# Designing a minibinder for C-C motif chemokine 17-like

The target is C-C motif chemokine 17-like, from Unidentata.

Target sequence: MASLKTTLLMALILAVFYQQIEATCVTCPKECCFDVKKGLPIPRRNLDFYYKTSSECHLKAVVLVNKKGIPICANPQMSWVKKAMTVLPHKMNSS

Starting binder: GYIIITITANGRLRARIRIASKNEKQEKRIRIKKGETSATARFRLKEPGTYAVEVRVIDKKGKRRSMSFIARVSPGSPSSYTLAYNNN

In silico complex, binder last:
Amino acid sequence: MASLKTTLLMALILAVFYQQIEATCVTCPKECCFDVKKGLPIPRRNLDFYYKTSSECHLKAVVLVNKKGIPICANPQMSWVKKAMTVLPHKMNSS
Amino acid sequence: GYIIITITANGRLRARIRIASKNEKQEKRIRIKKGETSATARFRLKEPGTYAVEVRVIDKKGKRRSMSFIARVSPGSPSSYTLAYNNN
Repeated sequence: MASLKTTLLMALILAVFYQQIEATCVTCPKECCFDVKKGLPIPRRNLDFYYKTSSECHLKAVVLVNKKGIPICANPQMSWVKKAMTVLPHKMNSS
Repeated sequence: GYIIITITANGRLRARIRIASKNEKQEKRIRIKKGETSATARFRLKEPGTYAVEVRVIDKKGKRRSMSFIARVSPGSPSSYTLAYNNN
């Protein structure tokens, strides 16, 4: 028989976990790009993480987020982008 | 249900958004005005289902871009998309 303390602890843990689920962007818009960055590669030290655009988008792109939090659409077929993806954290984006 | 389209850019932008299914077609034109960074169009739908979405944009320099995709709309939930445009 679960004690009252155990039940309250489990409820608190579930409440904290539920709050973290809501902190993820459950209702975030799905993200697509009109085009990808042209020009010089971004140095990897200036990048923070990446995620992929929604599978519903026609343009298959990755989004590189720089240290300032700015999203930059990039072509995953470019060598510098592939290299960045091997070293940067991949964040799941439900968009 | 709804399809909600938000377009983001760092400057003025004109956009034409068309949605279509087997049962309905709708078009809206929106723009991002000087000093704004986004504009939103909402489409009220007759039923859930699969919608073709086409978006054409013209930026302040006259540069044109377009995209299209398939929106799968579930009952009781809006389908929301953010479309990013880089002004050069």

Every structure and outcome here is computed, with no assay behind it.

## Trial 1: Val55 to Ala and Ser77 to Met

Q: Against the reference, the best design so far, are these binder changes enhancing, neutral or detrimental?

A: Neutral for predicted affinity, so neither is kept. Ala55, in strand 5, touches target Phe34 as valine did, and binder Ile7 now reaches that ring too. Loop residue Ser77 had no lasting contact, while methionine meets target Val26 and Thr27, without net benefit.

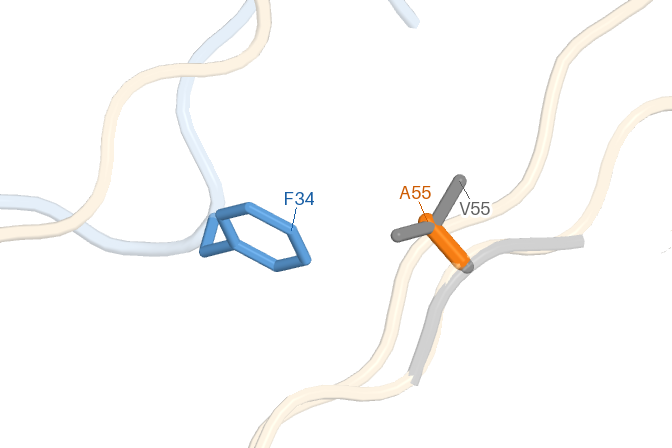
Val55 to Ala by target Phe34, with the old binder laid onto the new pose: old side chain gray, new orange, target blue. The close-ups each come from a single predicted structure, whose polar contacts are dashed; some don't hold up in repeat predictions, and the text doesn't count them.

## Trial 2: Tyr81 to Trp

Q: Does the Trp81 variant hold the target more tightly?

A: Seemingly yes, by prediction, and it becomes the reference. In strand 7, tyrosine lay against target Lys30 and hydrogen-bonded to Glu56. Tryptophan gives up that bond but covers both Lys30 and Cys32, so a broader ring may be worth more than the hydroxyl.

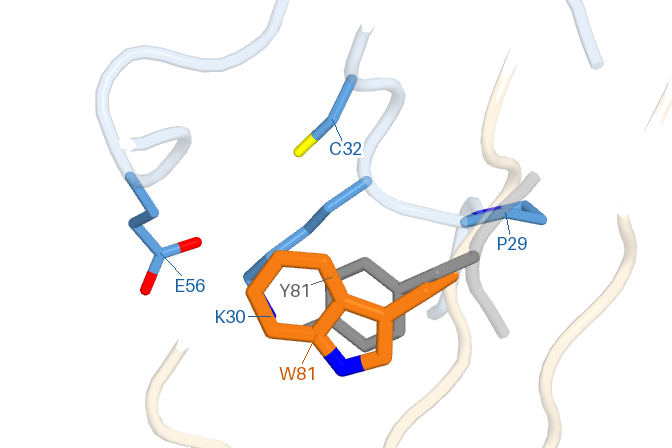
Tyr81 to Trp, with target Pro29, Lys30, Cys32 and Glu56.

## Trial 3: Thr82 to Ile

Q: Should we expect better or worse binding from Ile82?

A: Better; predicted binding improves, and the change is kept. Both residues pair their backbone with target Lys30 and Cys32 and rest against Glu31. Isoleucine, still branched and suited to a strand, also reaches Pro29, whose nonpolar ring plausibly favors it.

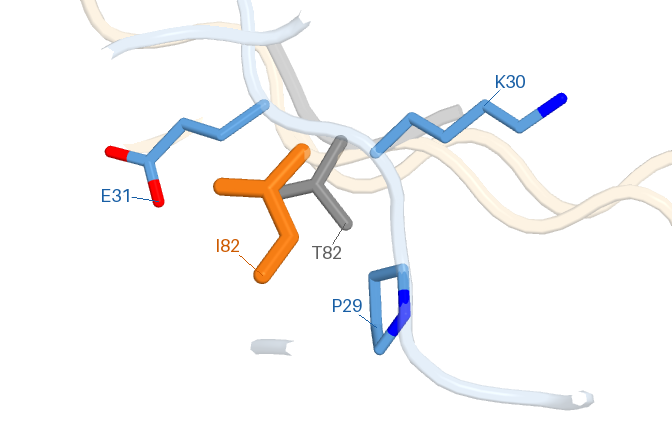
Thr82 to Ile, with target Pro29, Lys30 and Glu31.

## Trial 4: Phe69 to Tyr

Q: Does Tyr69 disrupt association with the target?

A: Yes, modelled association suffers, and Phe69 stays. This strand 6 phenylalanine had no stable target contact, and tyrosine only grazes target Glu56. Binder Asn86 also loses its packing against target Cys73, so the cost may be indirect.

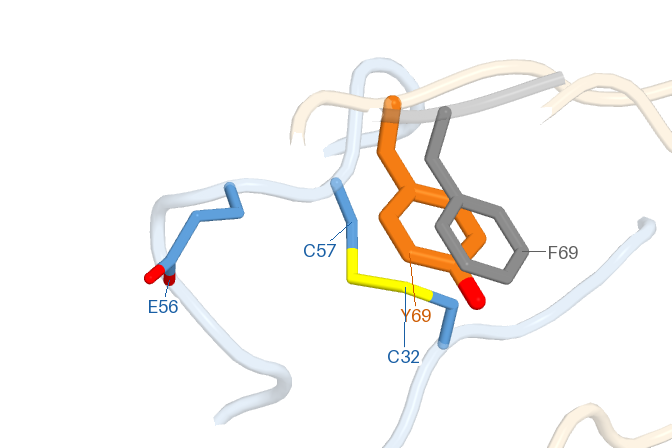
Phe69 to Tyr, with target Cys32, Glu56 and Cys57.

## Trial 5: Ser66 to Leu and Ala84 to Asp

Q: Could this pair weaken the interaction?

A: Yes, the predicted weakening is large, and both are dropped. Ser66 brushed target Phe34, while leucine makes no lasting contact. Asp84 keeps alanine's backbone bonds to target Cys32 and Phe34 but puts a negative charge near Glu31, and binder Asn86 loses its hold on target Cys73. Repulsion is a plausible cause, though neither change is tried alone.

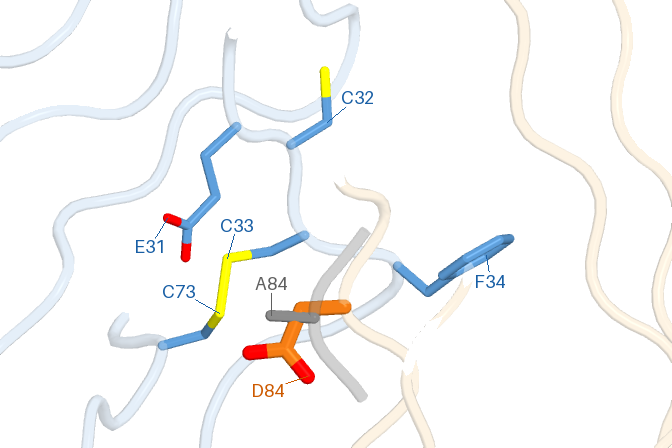
Ala84 to Asp, with target Glu31, Cys32, Cys33, Phe34 and Cys73.

## Trial 6: Val55 to Ala and Ala84 to His

Q: Is this combination enhancing, neutral or detrimental?

A: Enhancing for predicted affinity, and both enter the reference. His84 retains the backbone pairing, hydrogen-bonds to target Glu31 and settles against Cys33, Pro71 and Cys73. A polar ring seems suited to this partly acidic, partly nonpolar patch. Ala55 again shares target Phe34 with binder Ile7, and the credit cannot be assigned to either change alone.

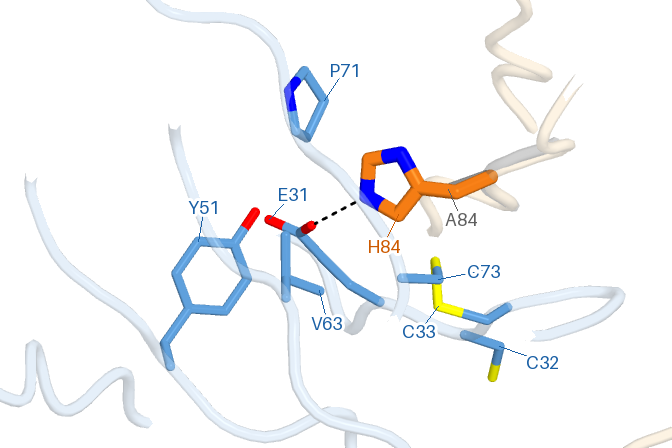
Ala84 to His, with target Glu31, Cys32, Cys33, Tyr51, Val63, Pro71 and Cys73.

## Trial 7: Ile70 to Leu

Q: Does Leu70 give a tighter grip?

A: Seemingly not; the modelled grip stays similar, and Ile70 remains. In strand 6, isoleucine only skims target Glu56 and leucine makes no regular contact, so little appears to be at stake.

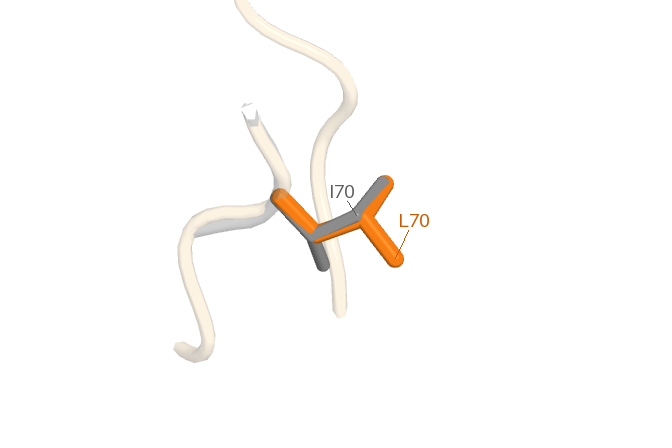
Ile70 to Leu, with no target residue close enough to draw.

## Trial 8: Ala55 to Val and Leu83 to Ile

Q: Would this variant bind better or worse than the reference?

A: Worse; predicted binding drops, and neither is adopted. Position 55 still touches target Phe34, and position 83 still touches Cys32 and Phe34. Nearby, binder Ile7 leaves Phe34, Met67 leaves target Cys33, and Asn86 loses its bond to the backbone of target Cys73. Either branched side chain might unsettle the surrounding fit.

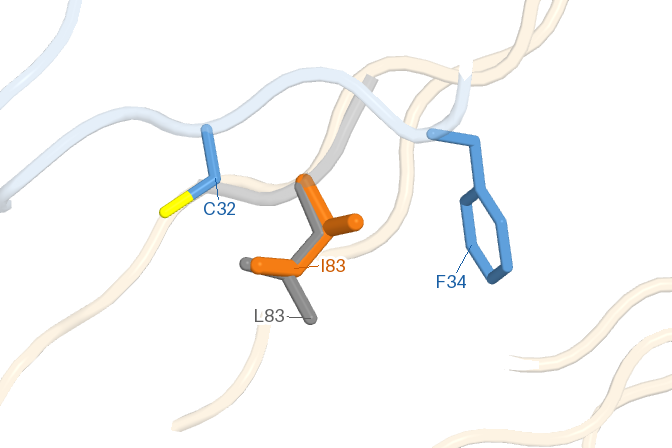
Leu83 to Ile, with target Cys32 and Phe34.

## Trial 9: Arg65 to Ala

Q: Does Ala65 disrupt the association?

A: No, predicted association is essentially unaffected, and the reference keeps Arg65. This strand 6 arginine lies against target Phe34 and forms a salt bridge with Asp35, but also sits near positive Lys38. Alanine keeps only the Phe34 contact, so the lost attraction and repulsion may roughly cancel.

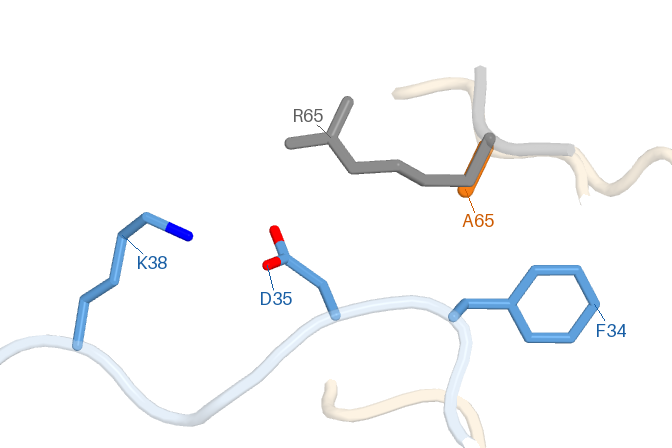
Arg65 to Ala, with target Phe34, Asp35 and Lys38.

## Trial 10: Lys63 to Tyr

Q: Could Tyr63 weaken the interaction?

A: Unlikely; it is predicted to stay similar, and Lys63 is retained. The strand 6 lysine has only marginal contact with target Asp35, and tyrosine finds no steady partner. These opposite charges apparently contribute little.

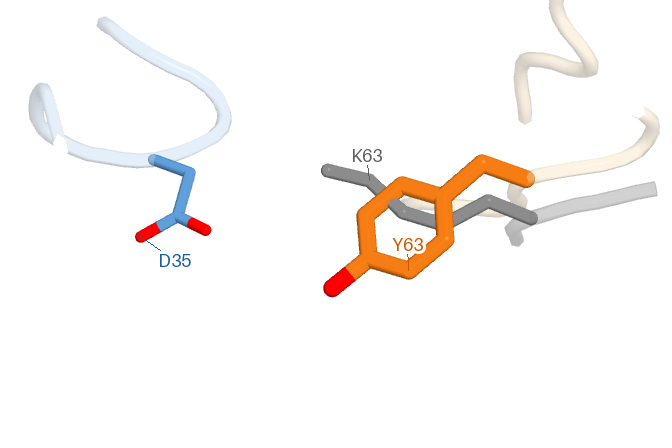
Lys63 to Tyr, with target Asp35.

## Trial 11: Ser66 to Lys

Q: Is Lys66 enhancing, neutral or detrimental?

A: Neutral for computed affinity, so Ser66 stays. Both side chains merely brush target Phe34 from strand 6, and the added length and charge find no new partner.

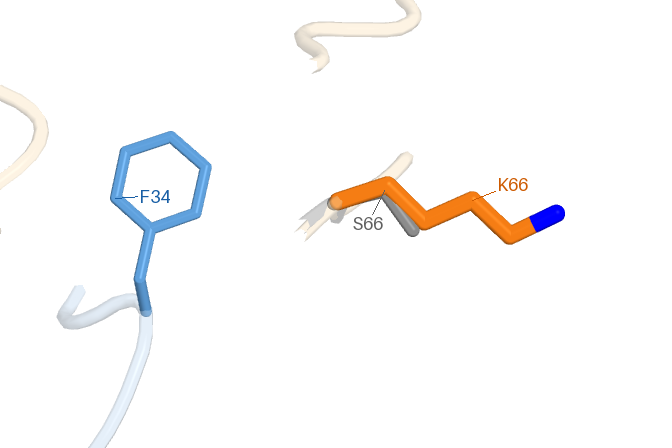
Ser66 to Lys, with target Phe34.

## Trial 12: Ile82 to Thr

Q: Does returning to Thr82 tighten the hold?

A: Seemingly not; the predicted hold loosens, and Ile82 stays. Threonine keeps the backbone bonds and the contact with target Glu31 but loses Pro29. Binder Ser80 also loses Pro29 and its backbone bond to Lys30. New packing of binder Trp81 on target Ser54, and of His84 on Glu31, does not compensate. As in trial 3, nonpolar cover for Pro29 seems useful.

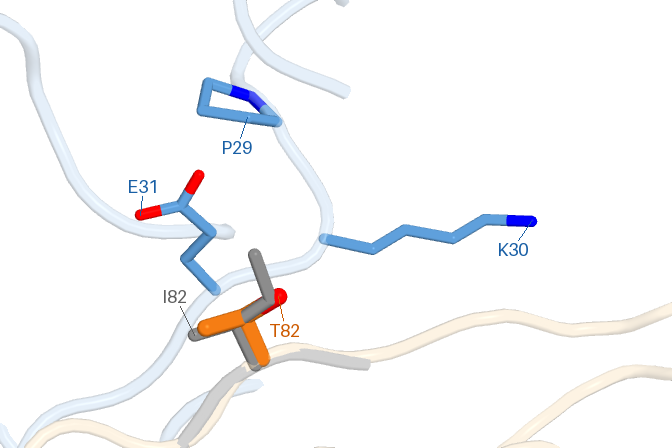
Ile82 to Thr, with target Pro29, Lys30 and Glu31.

## Trial 13: Leu83 to Phe and Tyr85 to Leu

Q: Should we expect better or worse binding from this pair?

A: Far worse; predicted binding falls sharply, and both are discarded. These strand 7 positions keep their target partners, Cys32 and Phe34 for 83 and Phe34 for 85, while binder His84 adds packing on target Glu31. The contacts do not explain the drop or show which change causes it.

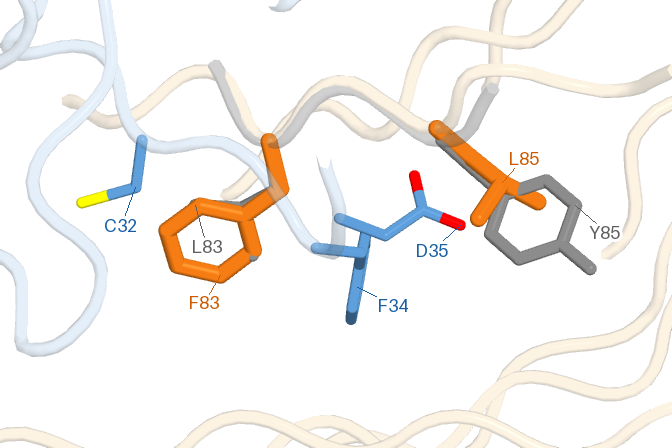
Leu83 to Phe and Tyr85 to Leu, with target Cys32, Phe34 and Asp35.

## Trial 14: Ile70 to Lys

Q: Does Lys70 disrupt the association?

A: No, modelled association is much the same, and Ile70 remains. Lysine loses isoleucine's faint contact with target Glu56 and forms no salt bridge. As with leucine, this position seems peripheral.

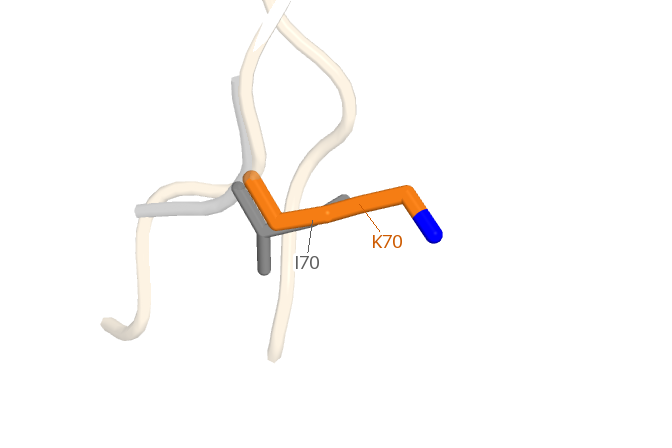
Ile70 to Lys, with no target residue near enough to show.

## Trial 15: Leu83 to Asn

Q: Could Asn83 weaken the interaction?

A: Yes, it is predicted to, so Leu83 stays. Leucine spans target Cys32 and Phe34, whereas asparagine touches only Phe34, and binder Met67 loses target Cys33. A short polar amide probably fits this nonpolar patch poorly.

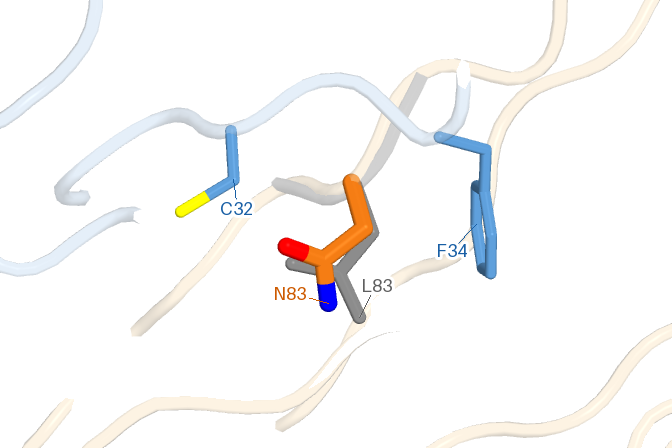
Leu83 to Asn, with target Cys32 and Phe34.

## Trial 16: Lys25 to Arg

Q: Is Arg25 enhancing, neutral or detrimental?

A: Neutral in predicted affinity, and it is not kept. The change preserves the charge in strand 3, where neither side chain engages the target.

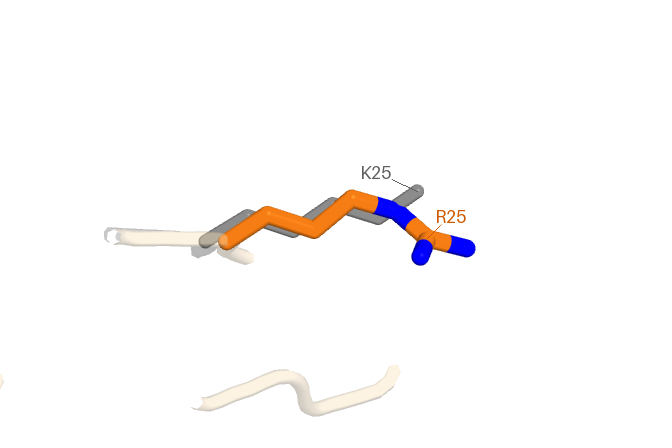
Lys25 to Arg, with no target residue close enough to draw.

## Trial 17: Met67 to Phe

Q: Does Phe67 hold the target more tightly?

A: Seemingly not; the predicted grip loosens, and Met67 stays. From strand 6, methionine touches target Cys32, Cys33 and Phe34. Phenylalanine misses Cys33, and binder Arg65 comes off Phe34. A flexible chain may follow this surface better than a rigid ring.

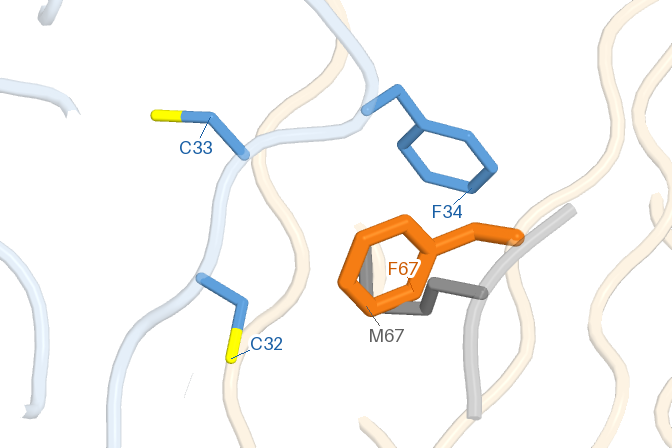
Met67 to Phe, with target Cys32, Cys33 and Phe34.

## The resulting design

The best design, from trial 6, carries Val55 to Ala, Tyr81 to Trp, Thr82 to Ile and Ala84 to His. Its predicted binding is far better than the starting binder's, and its modelled interface is confident.

Final binder: GYIIITITANGRLRARIRIASKNEKQEKRIRIKKGETSATARFRLKEPGTYAVEARVIDKKGKRRSMSFIARVSPGSPSSWILHYNNN

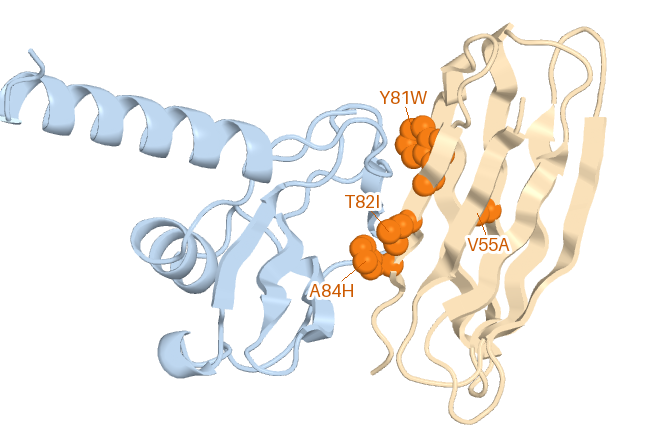
The final complex, with the target pale blue, the binder pale orange and the changed side chains as orange spheres.

## What this target wants

The predictions favor a strand that pairs, through binder positions 80, 82 and 84, with the backbone of target Lys30, Cys32 and Phe34. Along it they favor a broad aromatic at 81 over Lys30 and Cys32, and a branched nonpolar residue at 82 against Pro29. At 84, histidine, introduced together with Ala55, reaches both target Glu31 and the patch around Pro71. Binder Asn86 extends the interface to target Cys73.

Around target Phe34 they favor a largely nonpolar cradle of binder Ile7, Ala55, Val57, Met67, Leu83 and Tyr85, with leucine at 83 and flexible methionine at 67 worth preserving. Binder positions 25, 63, 65 and 70 tolerate the changes tried, as does 66 with lysine.

The predictions disfavor Phe67, Tyr69, Thr82 and Asn83 in the binder. Asp84 beside target Glu31, Ile83, Phe83 and Leu85 also look best avoided, though each is seen only in a paired change.